User: The target is a nuclear transport factor 2 family protein from Alphaproteobacteria.

Target sequence: MYDHSISVEDRAEITELYARYCQYADLCDGEKWAGCFAEDGVFSPSLGPGAGNTYRGREALAGFIAAPERVPLENRHWNTALTLERVGADVSAVCYAFLLRVAGVETPQILGSVTYRDLLTKESGSWRFKERRPTKDS

Starting minibinder: SEMLKSFFRRIFRPLRSTRNDPERYEIAMNKLRKFIDAYAAEIEAEAARNPDLRDALRAFLRALERPDEVDFDELERLVDLYNR

Co-folded model of the target and the binder:
Amino acid sequence: MYDHSISVEDRAEITELYARYCQYADLCDGEKWAGCFAEDGVFSPSLGPGAGNTYRGREALAGFIAAPERVPLENRHWNTALTLERVGADVSAVCYAFLLRVAGVETPQILGSVTYRDLLTKESGSWRFKERRPTKDS
Amino acid sequence: SEMLKSFFRRIFRPLRSTRNDPERYEIAMNKLRKFIDAYAAEIEAEAARNPDLRDALRAFLRALERPDEVDFDELERLVDLYNR
Repeated sequence: MYDHSISVEDRAEITELYARYCQYADLCDGEKWAGCFAEDGVFSPSLGPGAGNTYRGREALAGFIAAPERVPLENRHWNTALTLERVGADVSAVCYAFLLRVAGVETPQILGSVTYRDLLTKESGSWRFKERRPTKDS
Repeated sequence: SEMLKSFFRRIFRPLRSTRNDPERYEIAMNKLRKFIDAYAAEIEAEAARNPDLRDALRAFLRALERPDEVDFDELERLVDLYNR
């Protein structure tokens, strides 16, 4: 059910956070992508480079997405089907995500499908990922 | 090296596809510059003995120096030669 304890403004800001996360990842923009996370934020990729590892803190997160050999705009991140639930001062989120390869291919290829379980926190006036935990859908 | 061949083949596409989008083109160019800096020693060693890499590298360095004057057809040809 829709959680009425989360304001419309917070929902709009959280939606923008997910959009920015995806676009900054596609651009390999380390500083902006890591800025989507809280200072001690945690990401545990289950697809692609670093699958099976855990990245903690903005320096590690920025280095993960901005690694020199990564090429921007090869892939397209899609996060959608977002549901939110208030957890104290934080927000718990579930979303479906898939990753496409879009460069160097005749037709976009699905690289994988993931369900994210996220914990969001407001840090310095902005919503950010405190933790982002994927489960491969297959 | 396979890593160098892979990167130069892959970076070509976003450079070409974003050439009329100044913000995204700069991002792709900055990524090219960072890769060359990060792997400068490996690139120099291979370029000394591989004229195909040397020619492709010169074209990429010219693109970094004059991003508004890139001949993308020639760059693609040189990348393909290095990658054959």

Reply: All structures here, and all verdicts on binding, are computed rather than measured.

User: Is the binder mutant Y39->I predicted to bind more strongly than the starting design, or more weakly?

Reply: More weakly. Y39, on the binder's second helix, hydrogen-bonds to target E69. Isoleucine has no side-chain donor and finds no lasting contact. The binder also shifts, and its F7 leaves target E69 and V71.

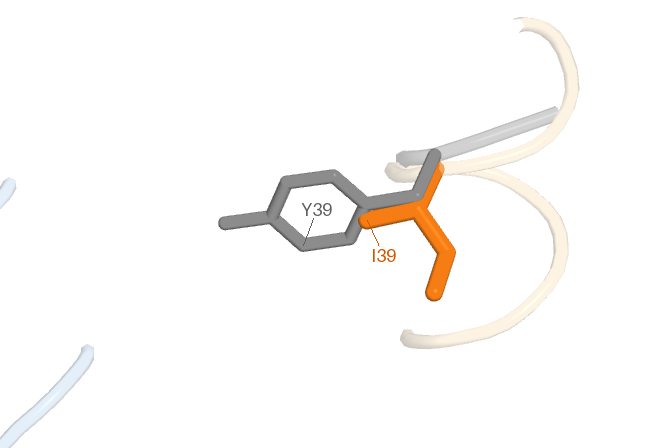
Y39->I, with the old binder overlaid on the new pose, the old side chain gray and the new one orange; target residues, blue in close-ups, are too distant to appear here. The close-ups each come from a single predicted structure, whose polar contacts are dashed; a bond that most other predictions lack is treated as absent in the text.

User: Real talk, is K31->Y bad news for binding?

Reply: Yes, predicted binding suffers badly. Binder K31, on helix 2, hydrogen-bonds to the backbone of target A66 and A67 and lies against P68, R70 and P72. The mutant has no reliable placement, perhaps because a rigid ring crowds this loop.

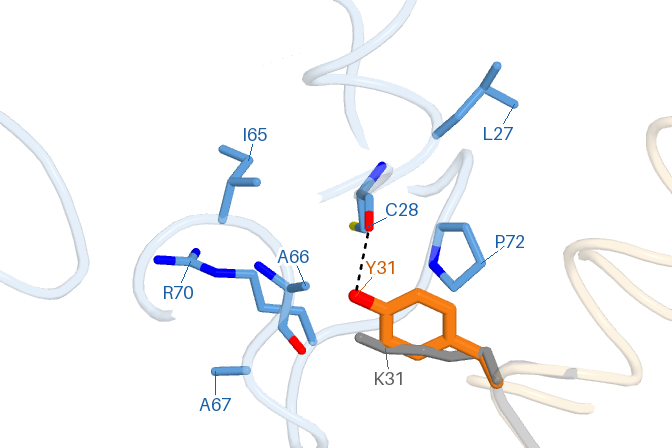
K31->Y among target residues including A66, A67, R70 and P72.

User: Rate R10->N: helps, hurts, or neutral?

Reply: It hurts greatly in the model. From helix 1, binder R10 rests on target V71 and forms a salt bridge with E74. Asparagine is short and uncharged, so it cannot replace that bridge, and no convincing complex emerges.

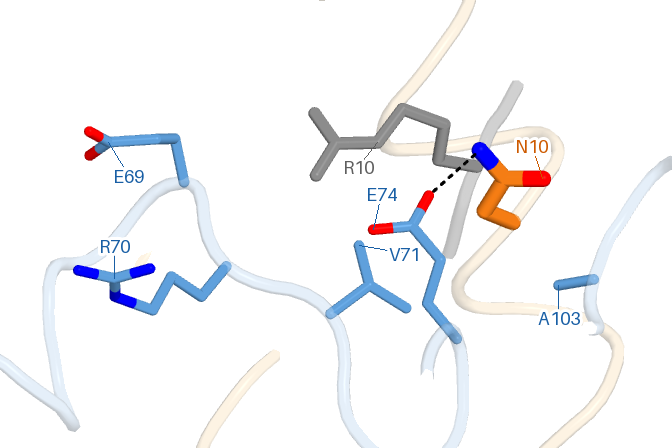
R10->N near target E69, V71 and E74.

User: Which better describes K31->V: stronger than the current lead, or weaker?

Reply: Weaker, by prediction. Valine keeps only the contact with target P72 and gives up lysine's hydrogen bonds. Gains elsewhere, including a salt bridge from binder E23 to target K32, apparently do not compensate.

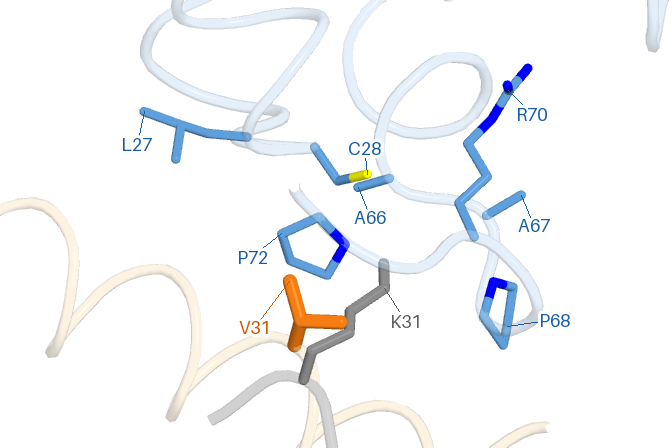
K31->V beside target A66, A67, P68 and P72.

User: Is R24->H bad news for binding?

Reply: No, the prediction is neutral. Binder R24, on helix 2, only grazes target L27 and L73, while histidine settles against L27. That seems an even trade, and the starting design remains the current lead.

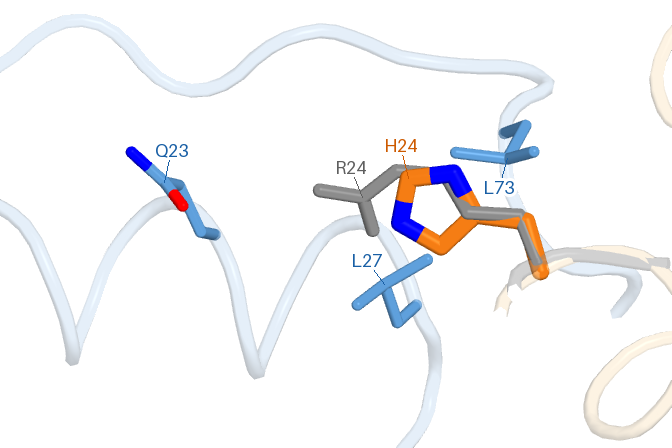
R24->H with target Q23, L27 and L73.

User: Does Y39->H help, hurt, or change nothing?

Reply: It is predicted to hurt. Histidine hydrogen-bonds to target E69 just as tyrosine does, so the contacts leave the drop unexplained.

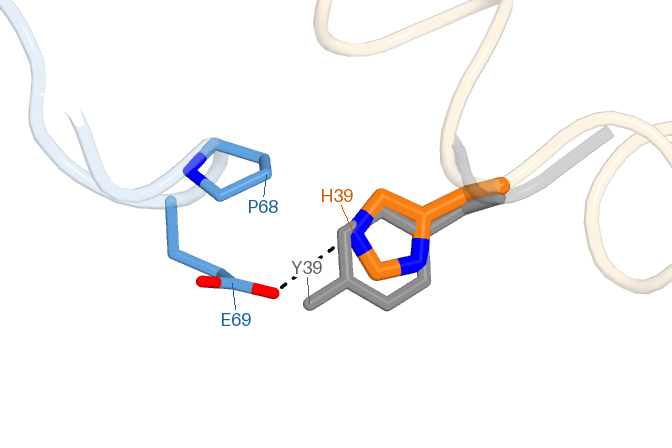
Y39->H with target P68 and E69.

User: Is R13->D a stronger binder than the current lead, or a weaker one?

Reply: Stronger in the model, and it becomes the current lead. Binder R13, on helix 1, touches target G104; aspartate touches both A103 and G104. Binder R24 and I27 also gain contacts with target L73 and P72, respectively. A negative charge may suit this patch because target R101 is nearby, although no salt bridge appears in this mutant.

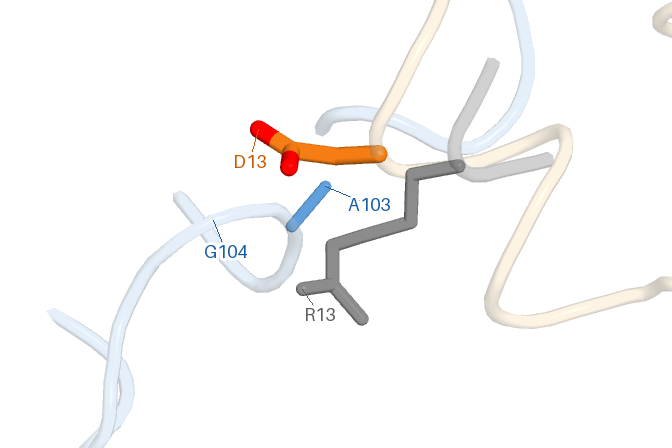
R13->D next to target A103 and G104.

User: Real talk, does I27->W spell trouble?

Reply: No, good news: predicted binding rises, and the mutation joins D13 in the current lead. Binder I27, on helix 2, sits against target L27 and P72. Tryptophan keeps both, reaches target D29 and hydrogen-bonds to the L27 backbone, which may explain the gain. Meanwhile, binder K31 trades several loop contacts for target C28.

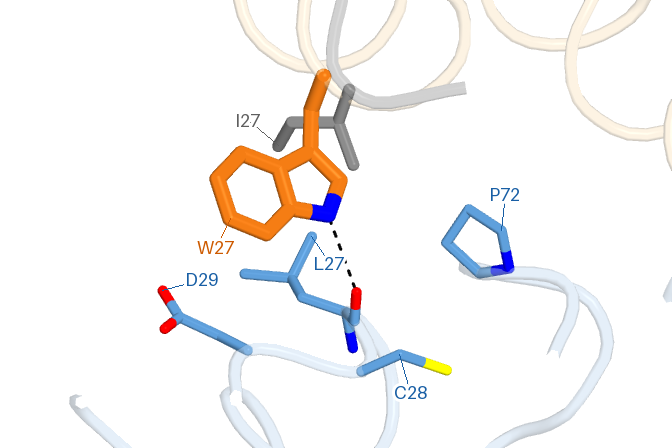
I27->W with target L27, C28, D29 and P72.

User: Rate I11->S: helps, hurts, or neutral?

Reply: Hurts, as computed. In the current lead, I11 on helix 1 leans on target P72, whereas small, polar serine only brushes target V71. Losing that nonpolar contact is the likely cost.

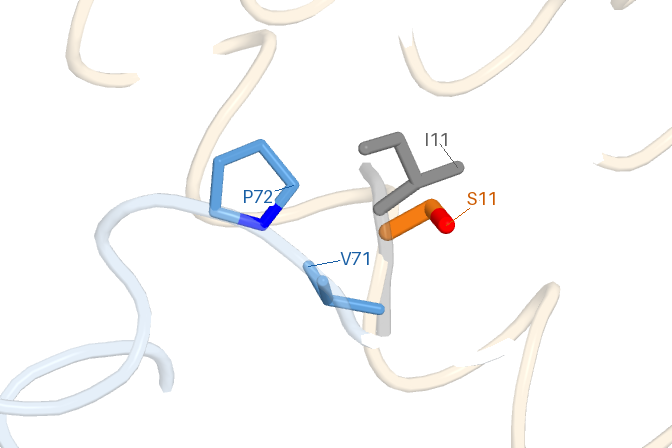
I11->S near target V71 and P72.

User: Which describes A38->K better, stronger or weaker?

Reply: Weaker, the model says. Both side chains touch target P68 from helix 2, so the contacts offer no clear cause. A long, charged residue may simply suit the spot less than alanine.

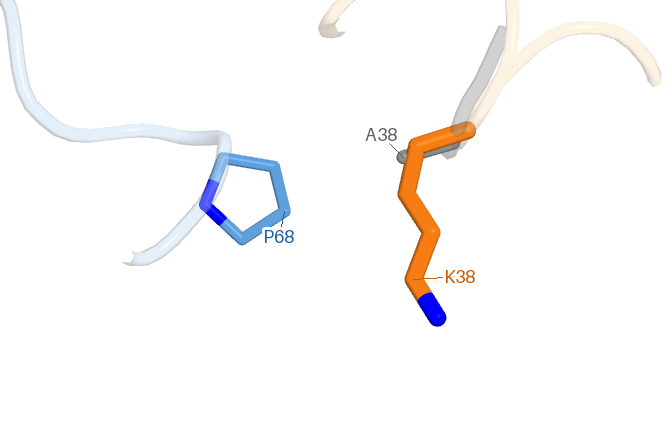
A38->K beside target P68.

User: Is F35->L bad news?

Reply: Yes, expected binding falls sharply. Binder F35, on helix 2, lies against target E69, and with leucine the binder cannot be placed reliably. Hydrophobicity alone seems insufficient; the ring's broad, flat face may be what fits.

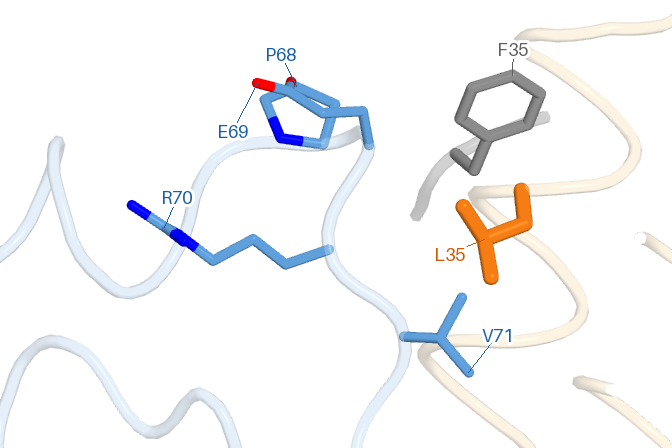
F35->L along target P68, E69, R70 and V71.

User: How does R10->K rate: helpful, harmful, or neutral?

Reply: Very harmful, by prediction. Lysine retains the contact with target V71 and the salt bridge to E74, and like arginine sits near the positive target R101. Those similar contacts do not explain so large a loss, but charge alone appears not to be enough.

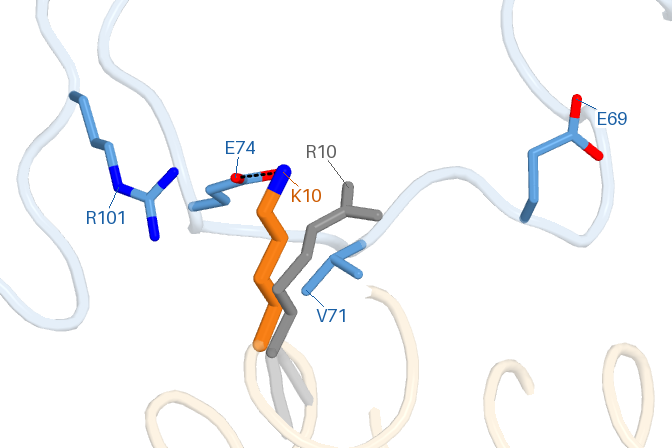
R10->K with target E69, V71, E74 and R101.

User: Does F7->E make a stronger binder or a weaker one?

Reply: A far weaker one in the model. Binder F7, on helix 1, covers target E69 and V71, and the mutant has no dependable bound structure. Glutamate removes the ring and probably repels E69.

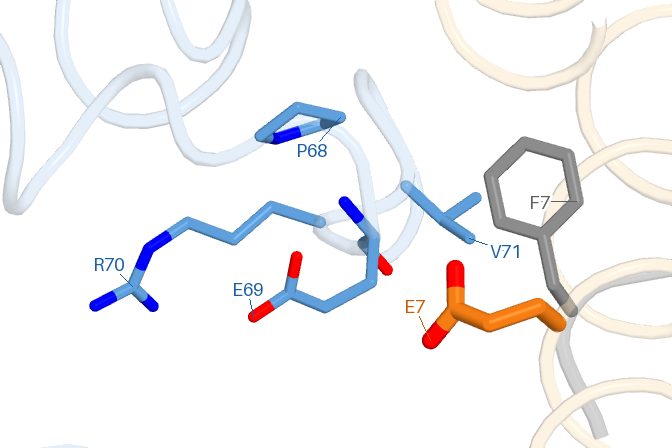
F7->E, overlaid on the earlier design's pose, with target P68, E69, R70 and V71.

User: Real talk, is K31->G bad news for binding?

Reply: No, computed binding improves, and the current lead now carries D13, W27 and G31. Lysine touches target C28 and P72 and hydrogen-bonds to the C28 backbone; glycine hardly reaches P72. Elsewhere, binder D13 gains a salt bridge to target R101, and binder R10 nestles against target E74. Removing the side chain may let helix 1 seat better, a freedom that valine and tyrosine, tried in the starting design, might not offer.

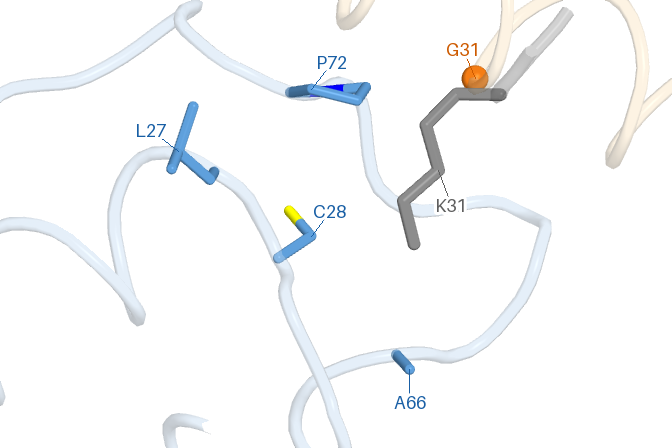
K31->G with target L27, C28, A66 and P72.

User: Rate F35->Q: helps, hurts, or neutral?

Reply: It hurts predicted binding severely. The ring that rests on target E69 becomes a flexible, polar amide, and no trustworthy pose results. Together with the leucine mutant, this suggests the aromatic shape matters.

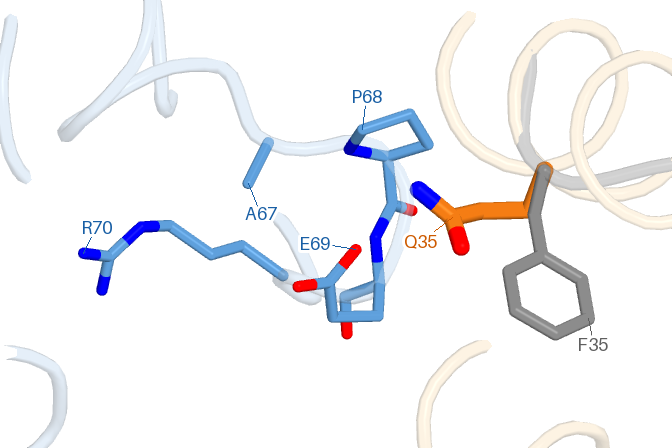
F35->Q, superposed on the earlier design's pose, with target A67, P68, E69 and R70.

User: Is F7->K stronger or weaker than the current lead?

Reply: Much weaker, as modelled. Lysine hydrogen-bonds to the backbone of target E69 but loses phenylalanine's packing against E69 and V71. The bridge from binder D13 to target R101 also disappears. Since both charges fare poorly, this position probably needs a nonpolar surface.

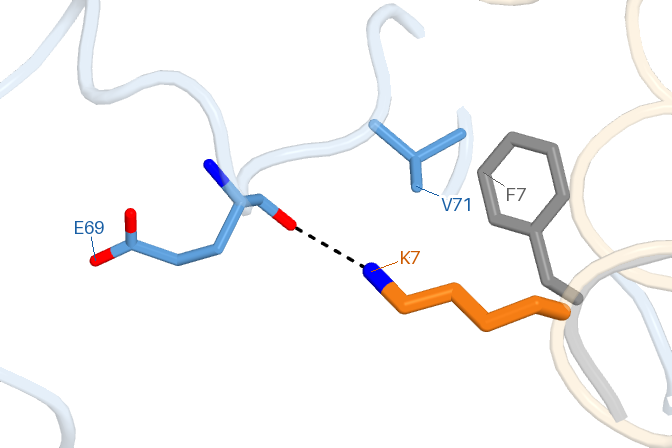
F7->K with target E69 and V71, the old binder overlaid on the new pose.

User: Does P14->K spell trouble for binding?

Reply: Yes, the predicted loss is large. Binder P14, on helix 1, contacts target V71 and L73. Lysine keeps both and adds a hydrogen bond to the L73 backbone, but the binder moves, and its D13 loses target R101, A103 and G104. That disruption likely outweighs the new bond.

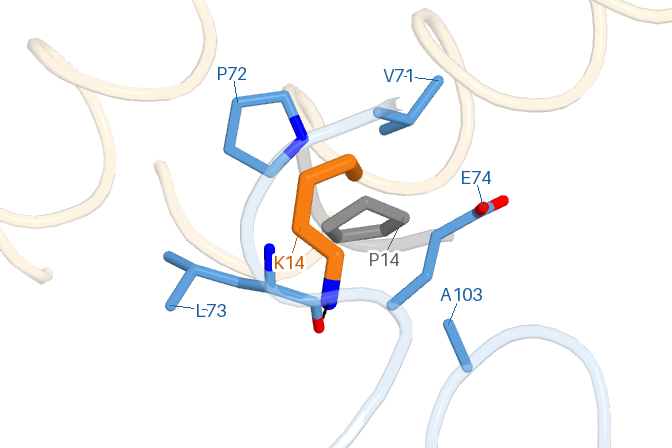
P14->K near target V71, L73 and A103.

User: Does R10->W help, hurt, or leave things level?

Reply: It hurts a great deal in the calculation. Tryptophan cannot reproduce arginine's salt bridge with target E74 and may be too bulky beside V71. The model finds no credible binding mode.

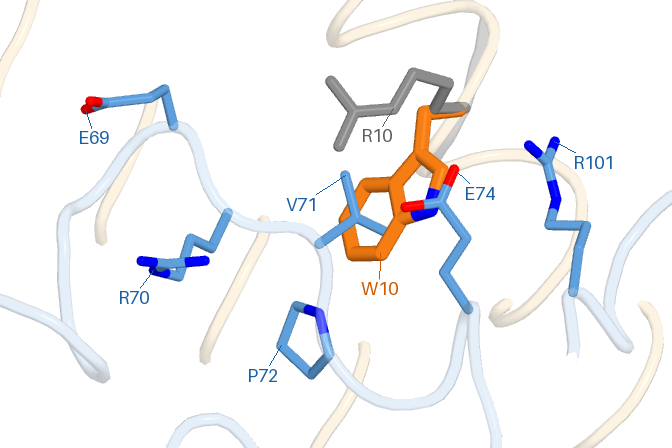
R10->W, placed on the earlier design's pose, near target V71, E74 and R101.

User: Which better describes W27->I: stronger than the current lead, or weaker?

Reply: Stronger by prediction, so this reversal is kept. Isoleucine gives up target D29 and the hydrogen bond to L27, still touches L27 and P72, and adds L73. Tryptophan is favored alongside binder K31 and isoleucine alongside G31, which suggests that these positions, one helical turn apart, influence each other.

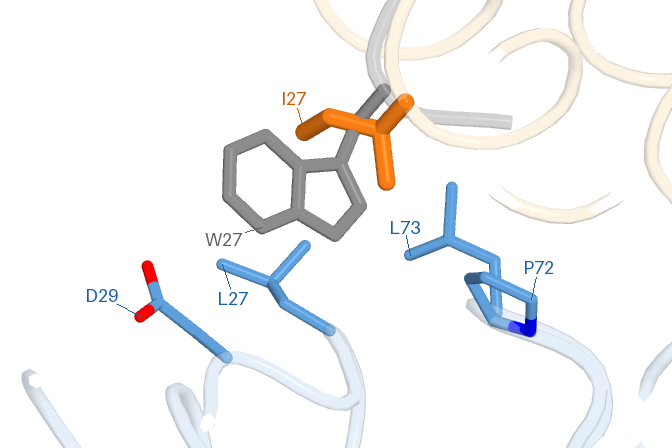
W27->I with target L27, D29, P72 and L73.

User: Which design is best overall?

Reply: The one carrying R13->D + K31->G, which is predicted to bind far better than the start.

Its sequence: SEMLKSFFRRIFDPLRSTRNDPERYEIAMNGLRKFIDAYAAEIEAEAARNPDLRDALRAFLRALERPDEVDFDELERLVDLYNR

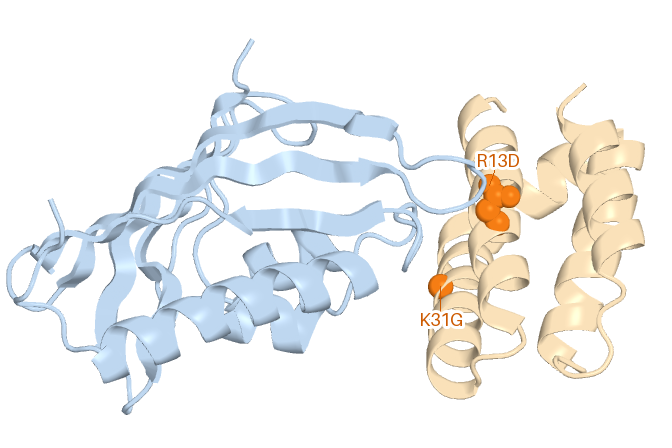
The whole final complex, with the target pale blue, the binder pale orange and the changed residues, R13->D + K31->G, as orange spheres.

User: What does this target want from a binder?

Reply: The predictions favor two helices gripping the target loop from P68 to E74. On binder helix 1, they favor phenylalanine at 7 against target E69 and V71, arginine at 10 paired with target E74, proline at 14 against target V71 and L73, and isoleucine over serine at 11. Aspartate at 13 extends the interface to target R101, A103 and G104.

On helix 2, they favor phenylalanine at 35 and tyrosine at 39 engaging target E69, with a small alanine at 38 against target P68. Glycine does best at 31, and with it, isoleucine at 27 against target L27, P72 and L73.

They disfavor charge at binder position 7, lysine at 14 or 38, tyrosine or valine at 31, and loss of the ring at 35. Even lysine at 10 and histidine at 39 lower predicted binding, despite preserving the original salt bridge or hydrogen bond.